The site on barstar from Deinococcus humi poses a problem of mixed chemistry. Its helices and loops set aromatic rings and aliphatic side chains among acidic and amide groups, so a binder has to cover greasy surface without stranding the polar groups that it takes out of water. The binder here is a nanobody (VHH) of 118 residues. Every structure is computed, and every statement about binding is inferred from those models rather than measured.

Target sequence: MTARDKHLRFDLDARVMTTEKEFHSEIAGKMSFPSSYGGGMNALFDVLTDLAWFDFDSLEVNIQNSIFLLVDEPPELRRTLQEVLNDVSQYWSQPLELGEAWDHPAIEFKVTYAAYQLDLL

Starting nanobody: QVQLQESGGGLVQPGGSLRLSCAASGSTFRILRMGWYRQVPGKERELVATISGLGAADFADSARGRFTISRGNAKNTVYLQMNNLKPEDTAVYYCWSLTVSGGLEPTWGQGTQVTVSS

Predicted complex (target, then binder):
Amino acid sequence: MTARDKHLRFDLDARVMTTEKEFHSEIAGKMSFPSSYGGGMNALFDVLTDLAWFDFDSLEVNIQNSIFLLVDEPPELRRTLQEVLNDVSQYWSQPLELGEAWDHPAIEFKVTYAAYQLDLL
Amino acid sequence: QVQLQESGGGLVQPGGSLRLSCAASGSTFRILRMGWYRQVPGKERELVATISGLGAADFADSARGRFTISRGNAKNTVYLQMNNLKPEDTAVYYCWSLTVSGGLEPTWGQGTQVTVSS
Repeated sequence: MTARDKHLRFDLDARVMTTEKEFHSEIAGKMSFPSSYGGGMNALFDVLTDLAWFDFDSLEVNIQNSIFLLVDEPPELRRTLQEVLNDVSQYWSQPLELGEAWDHPAIEFKVTYAAYQLDLL
Repeated sequence: QVQLQESGGGLVQPGGSLRLSCAASGSTFRILRMGWYRQVPGKERELVATISGLGAADFADSARGRFTISRGNAKNTVYLQMNNLKPEDTAVYYCWSLTVSGGLEPTWGQGTQVTVSS
């Protein structure tokens, strides 16, 4: 039996994601989003629930220095982002078994937040 | 909690065209995929077409090349353009959606009759 233990991890640095535009640019680059990606929370949800360009059994997005995440935006935008990411995790956590090409098993999609890191150099 | 409202069915001659529309409404939800199934009396519902949030479309073999599917700007509406209709396309067409709302649960519309008759 071949082990299916492909875990993907993406580290995003919130110090360069203090605005919504910066967030979309950084995640799109790090996770190789399609060139048609224009940003926005609905487009983010659509892309993260697709991910057909990756082959994985589990996936983690780690947001480093998270105290800076969207700090130059109204606070409700950070809550909206967290809700979108939670909805993505919920989507992947449930198997989709409709007999279609786009089915998938239950997959752990995890978003982690590290408040900040002491990198004073 | 999602409700689907369909429109556009009717009677058409062979070779004709119809456009079906479906709008999703309800409390907070996110739509993963919308589309259309159809049912001929005495048979199981069968896929006609679906479309994802990214615009990836899937078609049954019988629909490929004659039907197109699209989503509205808000992505809560789906349209099925049916061209070159044939008598075997006669069926009740059901709008269908898959949403994330605490669980992956499909929702069905009430169905609209499409009749292709000479």

Residues are numbered sequentially along each chain, not by an antibody scheme. All mutations are in the binder, and each variant is made from the best design so far and compared with it.

Following G53->A and D58->Q, both in CDR2, the binder is predicted to bind the target more weakly. Alanine rests against target D46, which glycine only grazes. Glutamine stays against target W102 but lacks the hydrogen bond that aspartate makes to it. Binder R30 also loses its packing with target D87, as does binder V100 with target Y91. These losses may outweigh the new contact, though neither mutation can be blamed alone. The starting design stays.

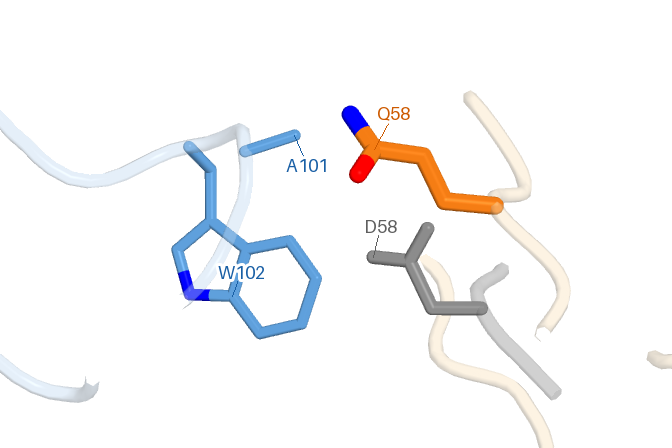
D58->Q beside target A101 and W102, with the old side chain in gray, the new one in orange and target residues in blue. Only one of the repeated predictions is pictured each time, with dashes for its possible hydrogen bonds; some don't hold up in repeat predictions, and the text doesn't count them.

Following I31->K in CDR1, the modelled complex shows severely impaired binding. The isoleucine only brushes target F45, yet with lysine the binder has no reliable placement on the target. So faint a contact does not explain the result. One possibility is that isoleucine supports the shape of CDR1 in a way that a flexible, charged side chain cannot.

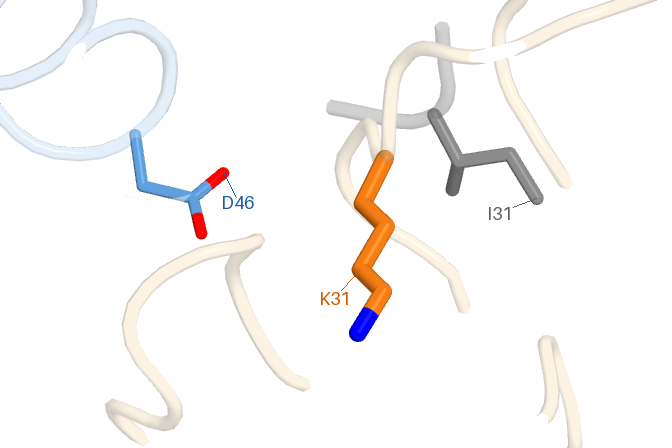
I31->K near target D46, with the variant laid onto the earlier design's pose.

With L104->I in CDR3, the binder is predicted to hold the target about as tightly as before. Both isomers lie against target Y91 and Q94, and both hydrogen-bond to Q94 through the backbone. Moving the side chain's branch point seems to matter little when its size, its nonpolar character and that bond are preserved. Leucine is retained.

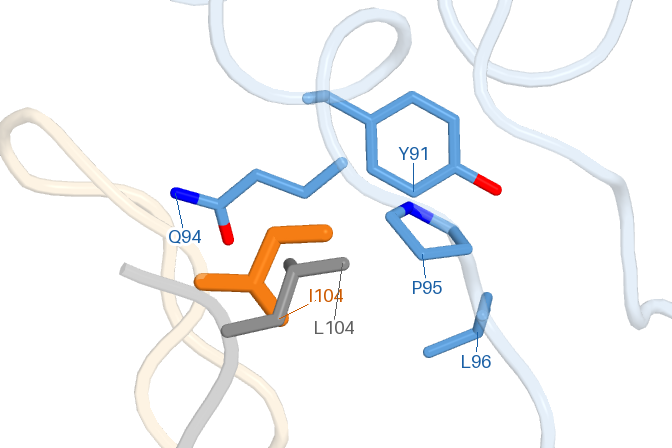
L104->I among target Y91, Q94, P95 and L96.

Computed binding strength for the L32->P variant is far higher than for the best design so far. In CDR1, leucine contacts target F45, T49 and Y91, whereas proline keeps the aromatic partners and lets go of T49. Added contact is therefore not the explanation. Proline's compact ring sits well against aromatic faces and restricts the backbone, so it may fit more snugly or hold the loop in a suitable shape. P32 is carried forward.

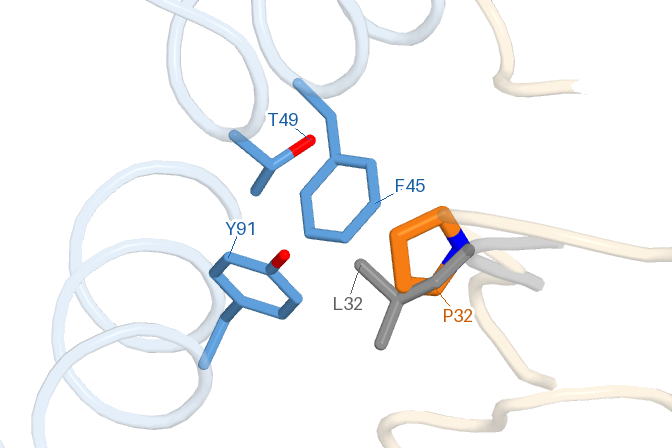
L32->P with target F45, T49 and Y91.

Following R33->M in CDR1 and A56->F in CDR2, the binder is expected to bind much more weakly. Beforehand, R33 lies against target W102 and A56 has no consistent partner; afterwards, the complex cannot be modelled with confidence. Methionine lacks the flat, cationic guanidinium group that can pair with a tryptophan ring, while phenylalanine adds considerable bulk. Either could be responsible, and both are dropped.

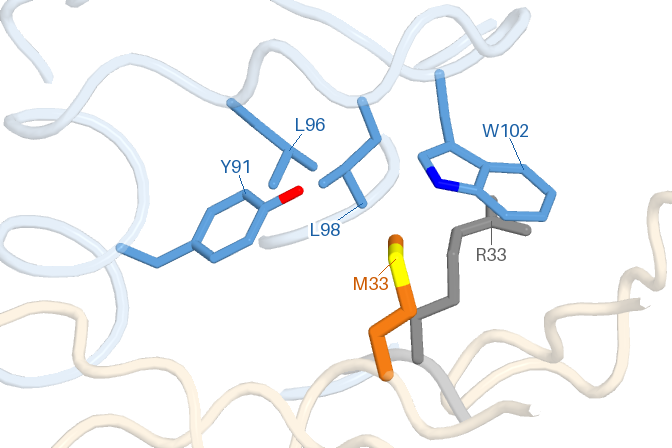
R33->M with target Y91, L96, L98 and W102.

Following D58->E, the complex shows impaired binding in the prediction. In the current design, D58 touches target W102 without the hydrogen bond seen at the start. Glutamate keeps that contact and the charge, but binder V100 loses contact with target Q90. Both longer replacements, glutamine and glutamate, occur in poorer variants, which hints that a short side chain fits best here.

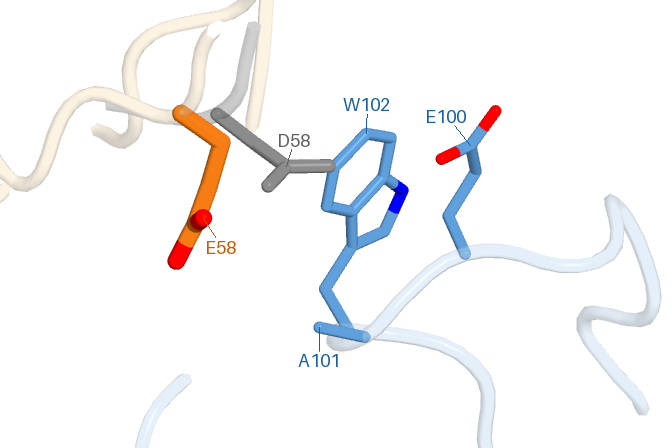
D58->E beside target E100, A101 and W102.

With R33->H and the CDR3 mutation G102->L, the modelled binder appears to bind far less tightly. Histidine stays on target W102 and adds both contact and a hydrogen bond with target Y91. Leucine, however, gives up glycine's backbone hydrogen bond to target Q90 and finds no lasting partner, and binder D58 parts from target W102. The cost could lie in the missing arginine or in a reshaped CDR3; the new hydrogen bond evidently does not cover it.

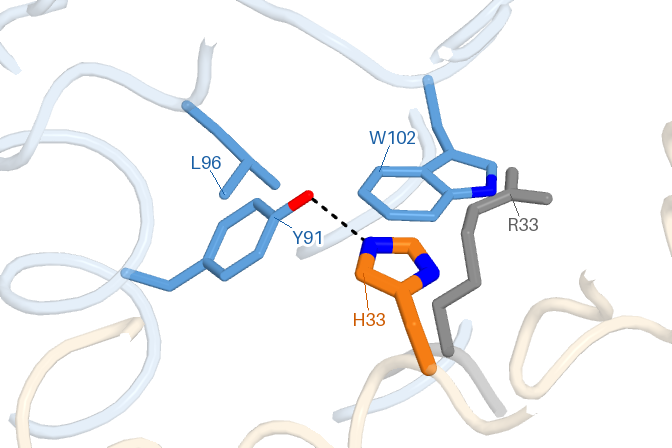
R33->H with target Y91, L96 and W102.

Predicted binding strength for the P32->F variant is far lower than for the best design so far. Phenylalanine keeps target F45 and Y91 and also reaches target L96, while binder L98 gains target W102. In exchange, binder R30 comes away from target F45, binder L47 from target E100, and binder W96 from target L98. The large ring probably shifts how the whole binder sits. Of the residues tried at this position, the most compact fares best, and proline stays.

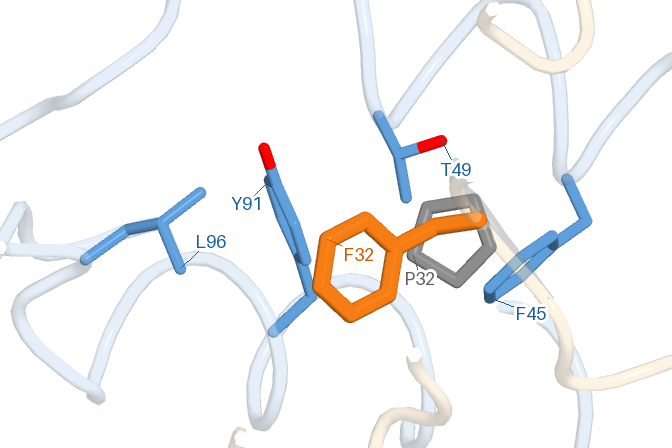
P32->F among target F45, T49, Y91 and L96.

Following S52->T in CDR2 and V100->L in CDR3, the binder is predicted to bind more strongly. Threonine just reaches target D50, where serine has no regular contact. Leucine meets the same target residues as valine, namely F45, D87, Q90 and Y91, and may fill the space among them more fully. New hydrogen bonds join binder framework residue Y37 to target E100 and the backbone of binder L104 to target Q94, the latter restoring a bond of the starting design. Binder L54 loses target D46. The credit cannot be divided, and both mutations are carried forward.

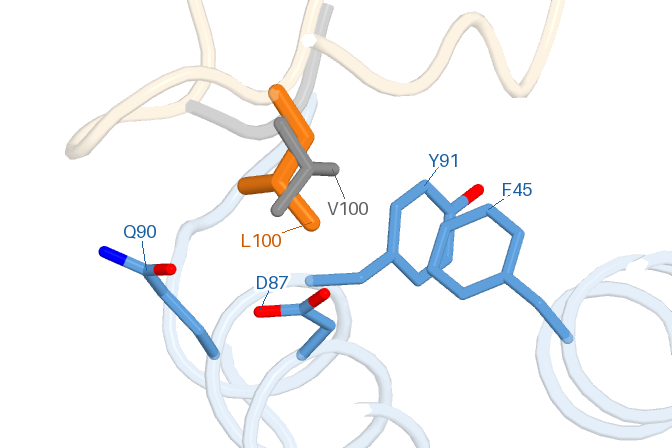
V100->L among target F45, D87, Q90 and Y91.

Following R33->M and L54->H, the computed complex shows greatly impaired binding. In the parent, R33 meets target W102, and L54 in CDR2 nestles against target V47, D50 and W53. The variant has no trustworthy docking from which to read new contacts. Histidine brings a polar ring to a largely nonpolar contact, but R33->M has now appeared twice with this result, which casts suspicion on it without isolating it.

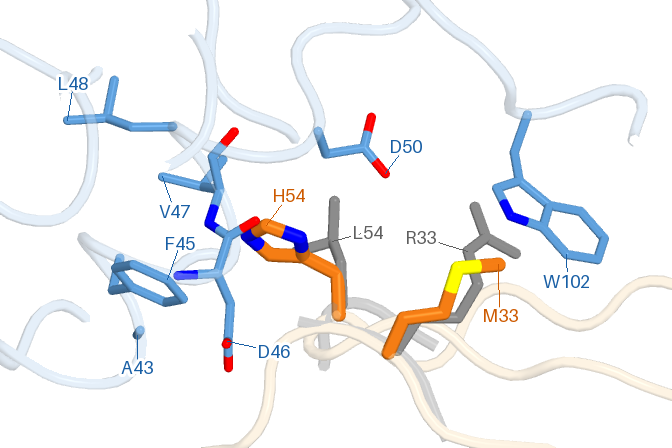
L54->H and R33->M laid onto the earlier design's pose, with target F45, D46, V47, D50 and W102 among the residues drawn.

With L54->D, the binder appears in the model to bind less tightly. Aspartate keeps target V47 and D50 and picks up D46, but no longer reaches W53. Its carboxylate also sits close to that of target D50. Repulsion between like charges, together with the lost hydrophobic contact, is the likely cause, and leucine remains.

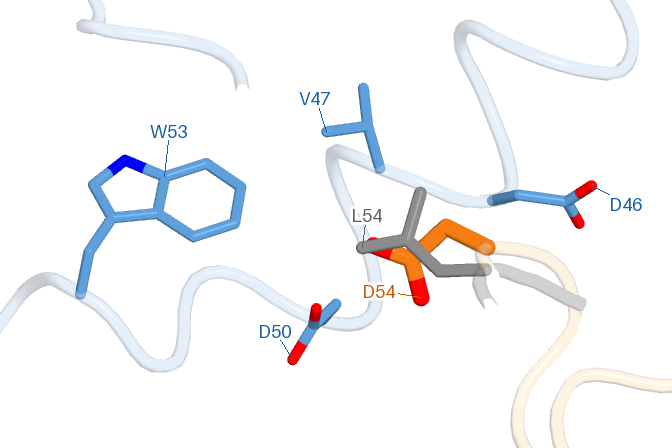
L54->D beside target D46, V47, D50 and W53.

Modelled binding strength for the variant with T50->P and G102->A is much lower than for the best design so far. In CDR2, proline keeps threonine's contact with target W102 and adds target E100, while alanine preserves the backbone hydrogen bond to target Q90. Binder R33 gains a hydrogen bond to target Y91, and binder L54 regains target D46. Against this, binder Y37 loses its bond to target E100, and binder L98 and L104 both leave target L96. Either mutation narrows the backbone's options, so either might distort a loop enough to uncover that leucine.

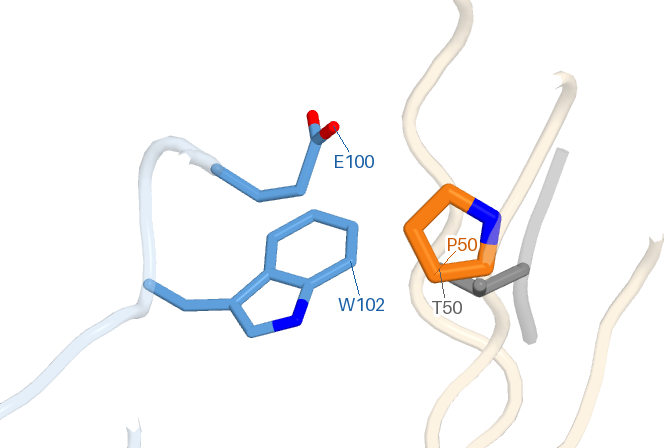
T50->P next to target E100 and W102.

Following R33->E, the binder is predicted to bind far more weakly. Arginine lies against target W102, whereas with glutamate no dependable arrangement of the complex emerges. Here the effect belongs to position 33 alone. Reversing the charge removes a possible cation–π interaction and brings an acid to an already acidic surface, and both plausibly contribute.

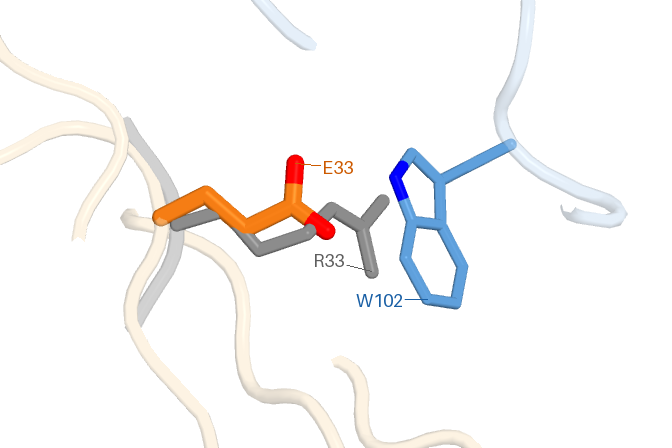
R33->E near target W102, with the variant laid onto the earlier design's pose.

Following R33->K and L104->G, the predicted complex shows sharply impaired binding. Lysine keeps the positive charge but not the flat group that arginine can offer target W102. Glycine removes a side chain that by now covers target Y91, Q94 and L96, and it may loosen the backbone that bonds to Q94. The binder's placement becomes uncertain, and this pair cannot show whether lysine alone would be tolerated.

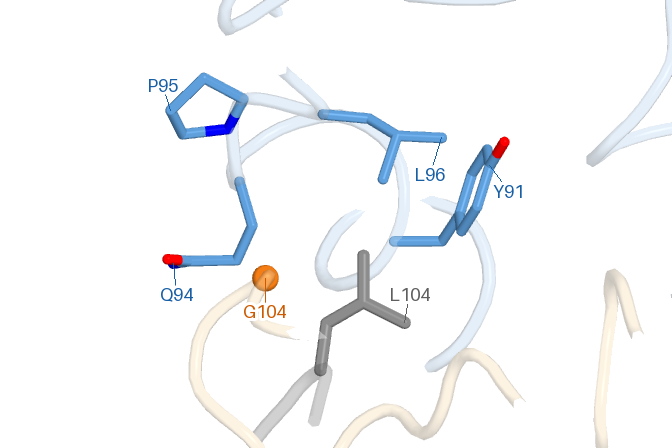
L104->G with target Y91, Q94, P95 and L96.

With G103->R and P106->Q, both in CDR3, the binder is expected to bind more tightly. Glycine skims target Q90 and Q94, and arginine skims only Q94. Glutamine settles against target L98, whereas proline has no stable contact. The backbone hydrogen bond of binder G102 moves from target Q90 to Q94, and binder L100 also leaves Q90. Replacing a glycine and a proline probably lets the loop reseat, though neither mutation is tested alone. Both are carried forward.

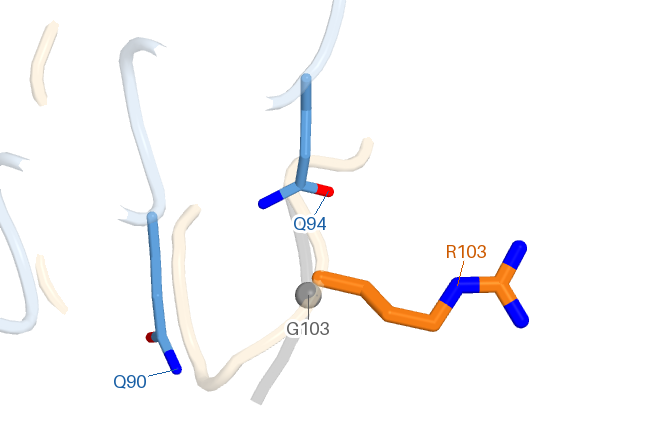
G103->R near target Q90 and Q94.

Computed binding strength for the variant with R30->N and T50->I is far lower than for the best design so far. In CDR1, asparagine still touches target F45, but a hydrogen bond replaces arginine's salt bridge and packing with target D87. Isoleucine, like threonine, contacts target W102. Binder R33 gains a hydrogen bond to target Y91 and binder T52 reaches target W102, while binder L47 leaves that tryptophan and binder Y37 loses its bond to target E100. The missing salt bridge is a plausible cause, as is the rearrangement around the tryptophan. Neither mutation is kept.

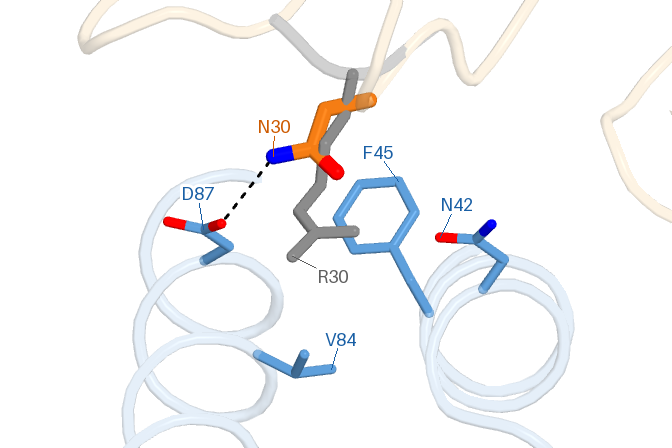
R30->N among target N42, F45, V84 and D87.

The best design overall carries L32->P, S52->T, V100->L, G103->R and P106->Q. It is predicted to bind far better than the starting nanobody, and its interface is modelled with confidence.

Final nanobody: QVQLQESGGGLVQPGGSLRLSCAASGSTFRIPRMGWYRQVPGKERELVATITGLGAADFADSARGRFTISRGNAKNTVYLQMNNLKPEDTAVYYCWSLTLSGRLEQTWGQGTQVTVSS

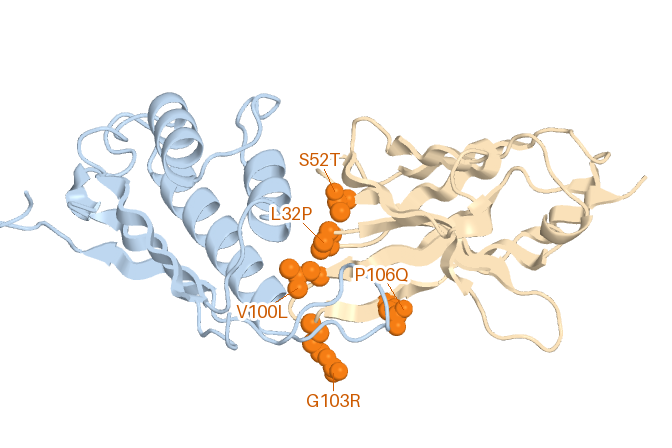
The whole final complex, with the target in pale blue, the binder in pale orange and the side chains that differ from the start as orange spheres.

The predictions favor a binder that covers the target's aromatic residues with well-fitted nonpolar side chains. Target F45 and Y91 take a compact proline at binder position 32, the clearest single gain, alongside leucine at 100. Binder position 104 accepts leucine or isoleucine against target Y91 and Q94, and leucine at 54 suits target V47 and W53. Target W102 is surrounded by binder R33, L47, T50 and D58, with arginine preferred at 33 and the short aspartate at 58. Binder L98 and Q106 cover target L96 and L98, respectively.

Around these contacts, the favored design gives polar groups a partner. Binder R30 and K75 form salt bridges with target D87 and D46, binder Y37 hydrogen-bonds to target E100, and the CDR3 backbone at 102 and 104 bonds to target Q94. The predictions disfavor acids at binder positions 33 and 54, lysine at 31 and a bulky aromatic at 32. Replacing binder R30, T50 or G102, or stripping the side chain from 104, also looks risky, although that evidence comes only from paired mutations. A contact gained at the mutated residue is a poor guide when others are lost across the interface.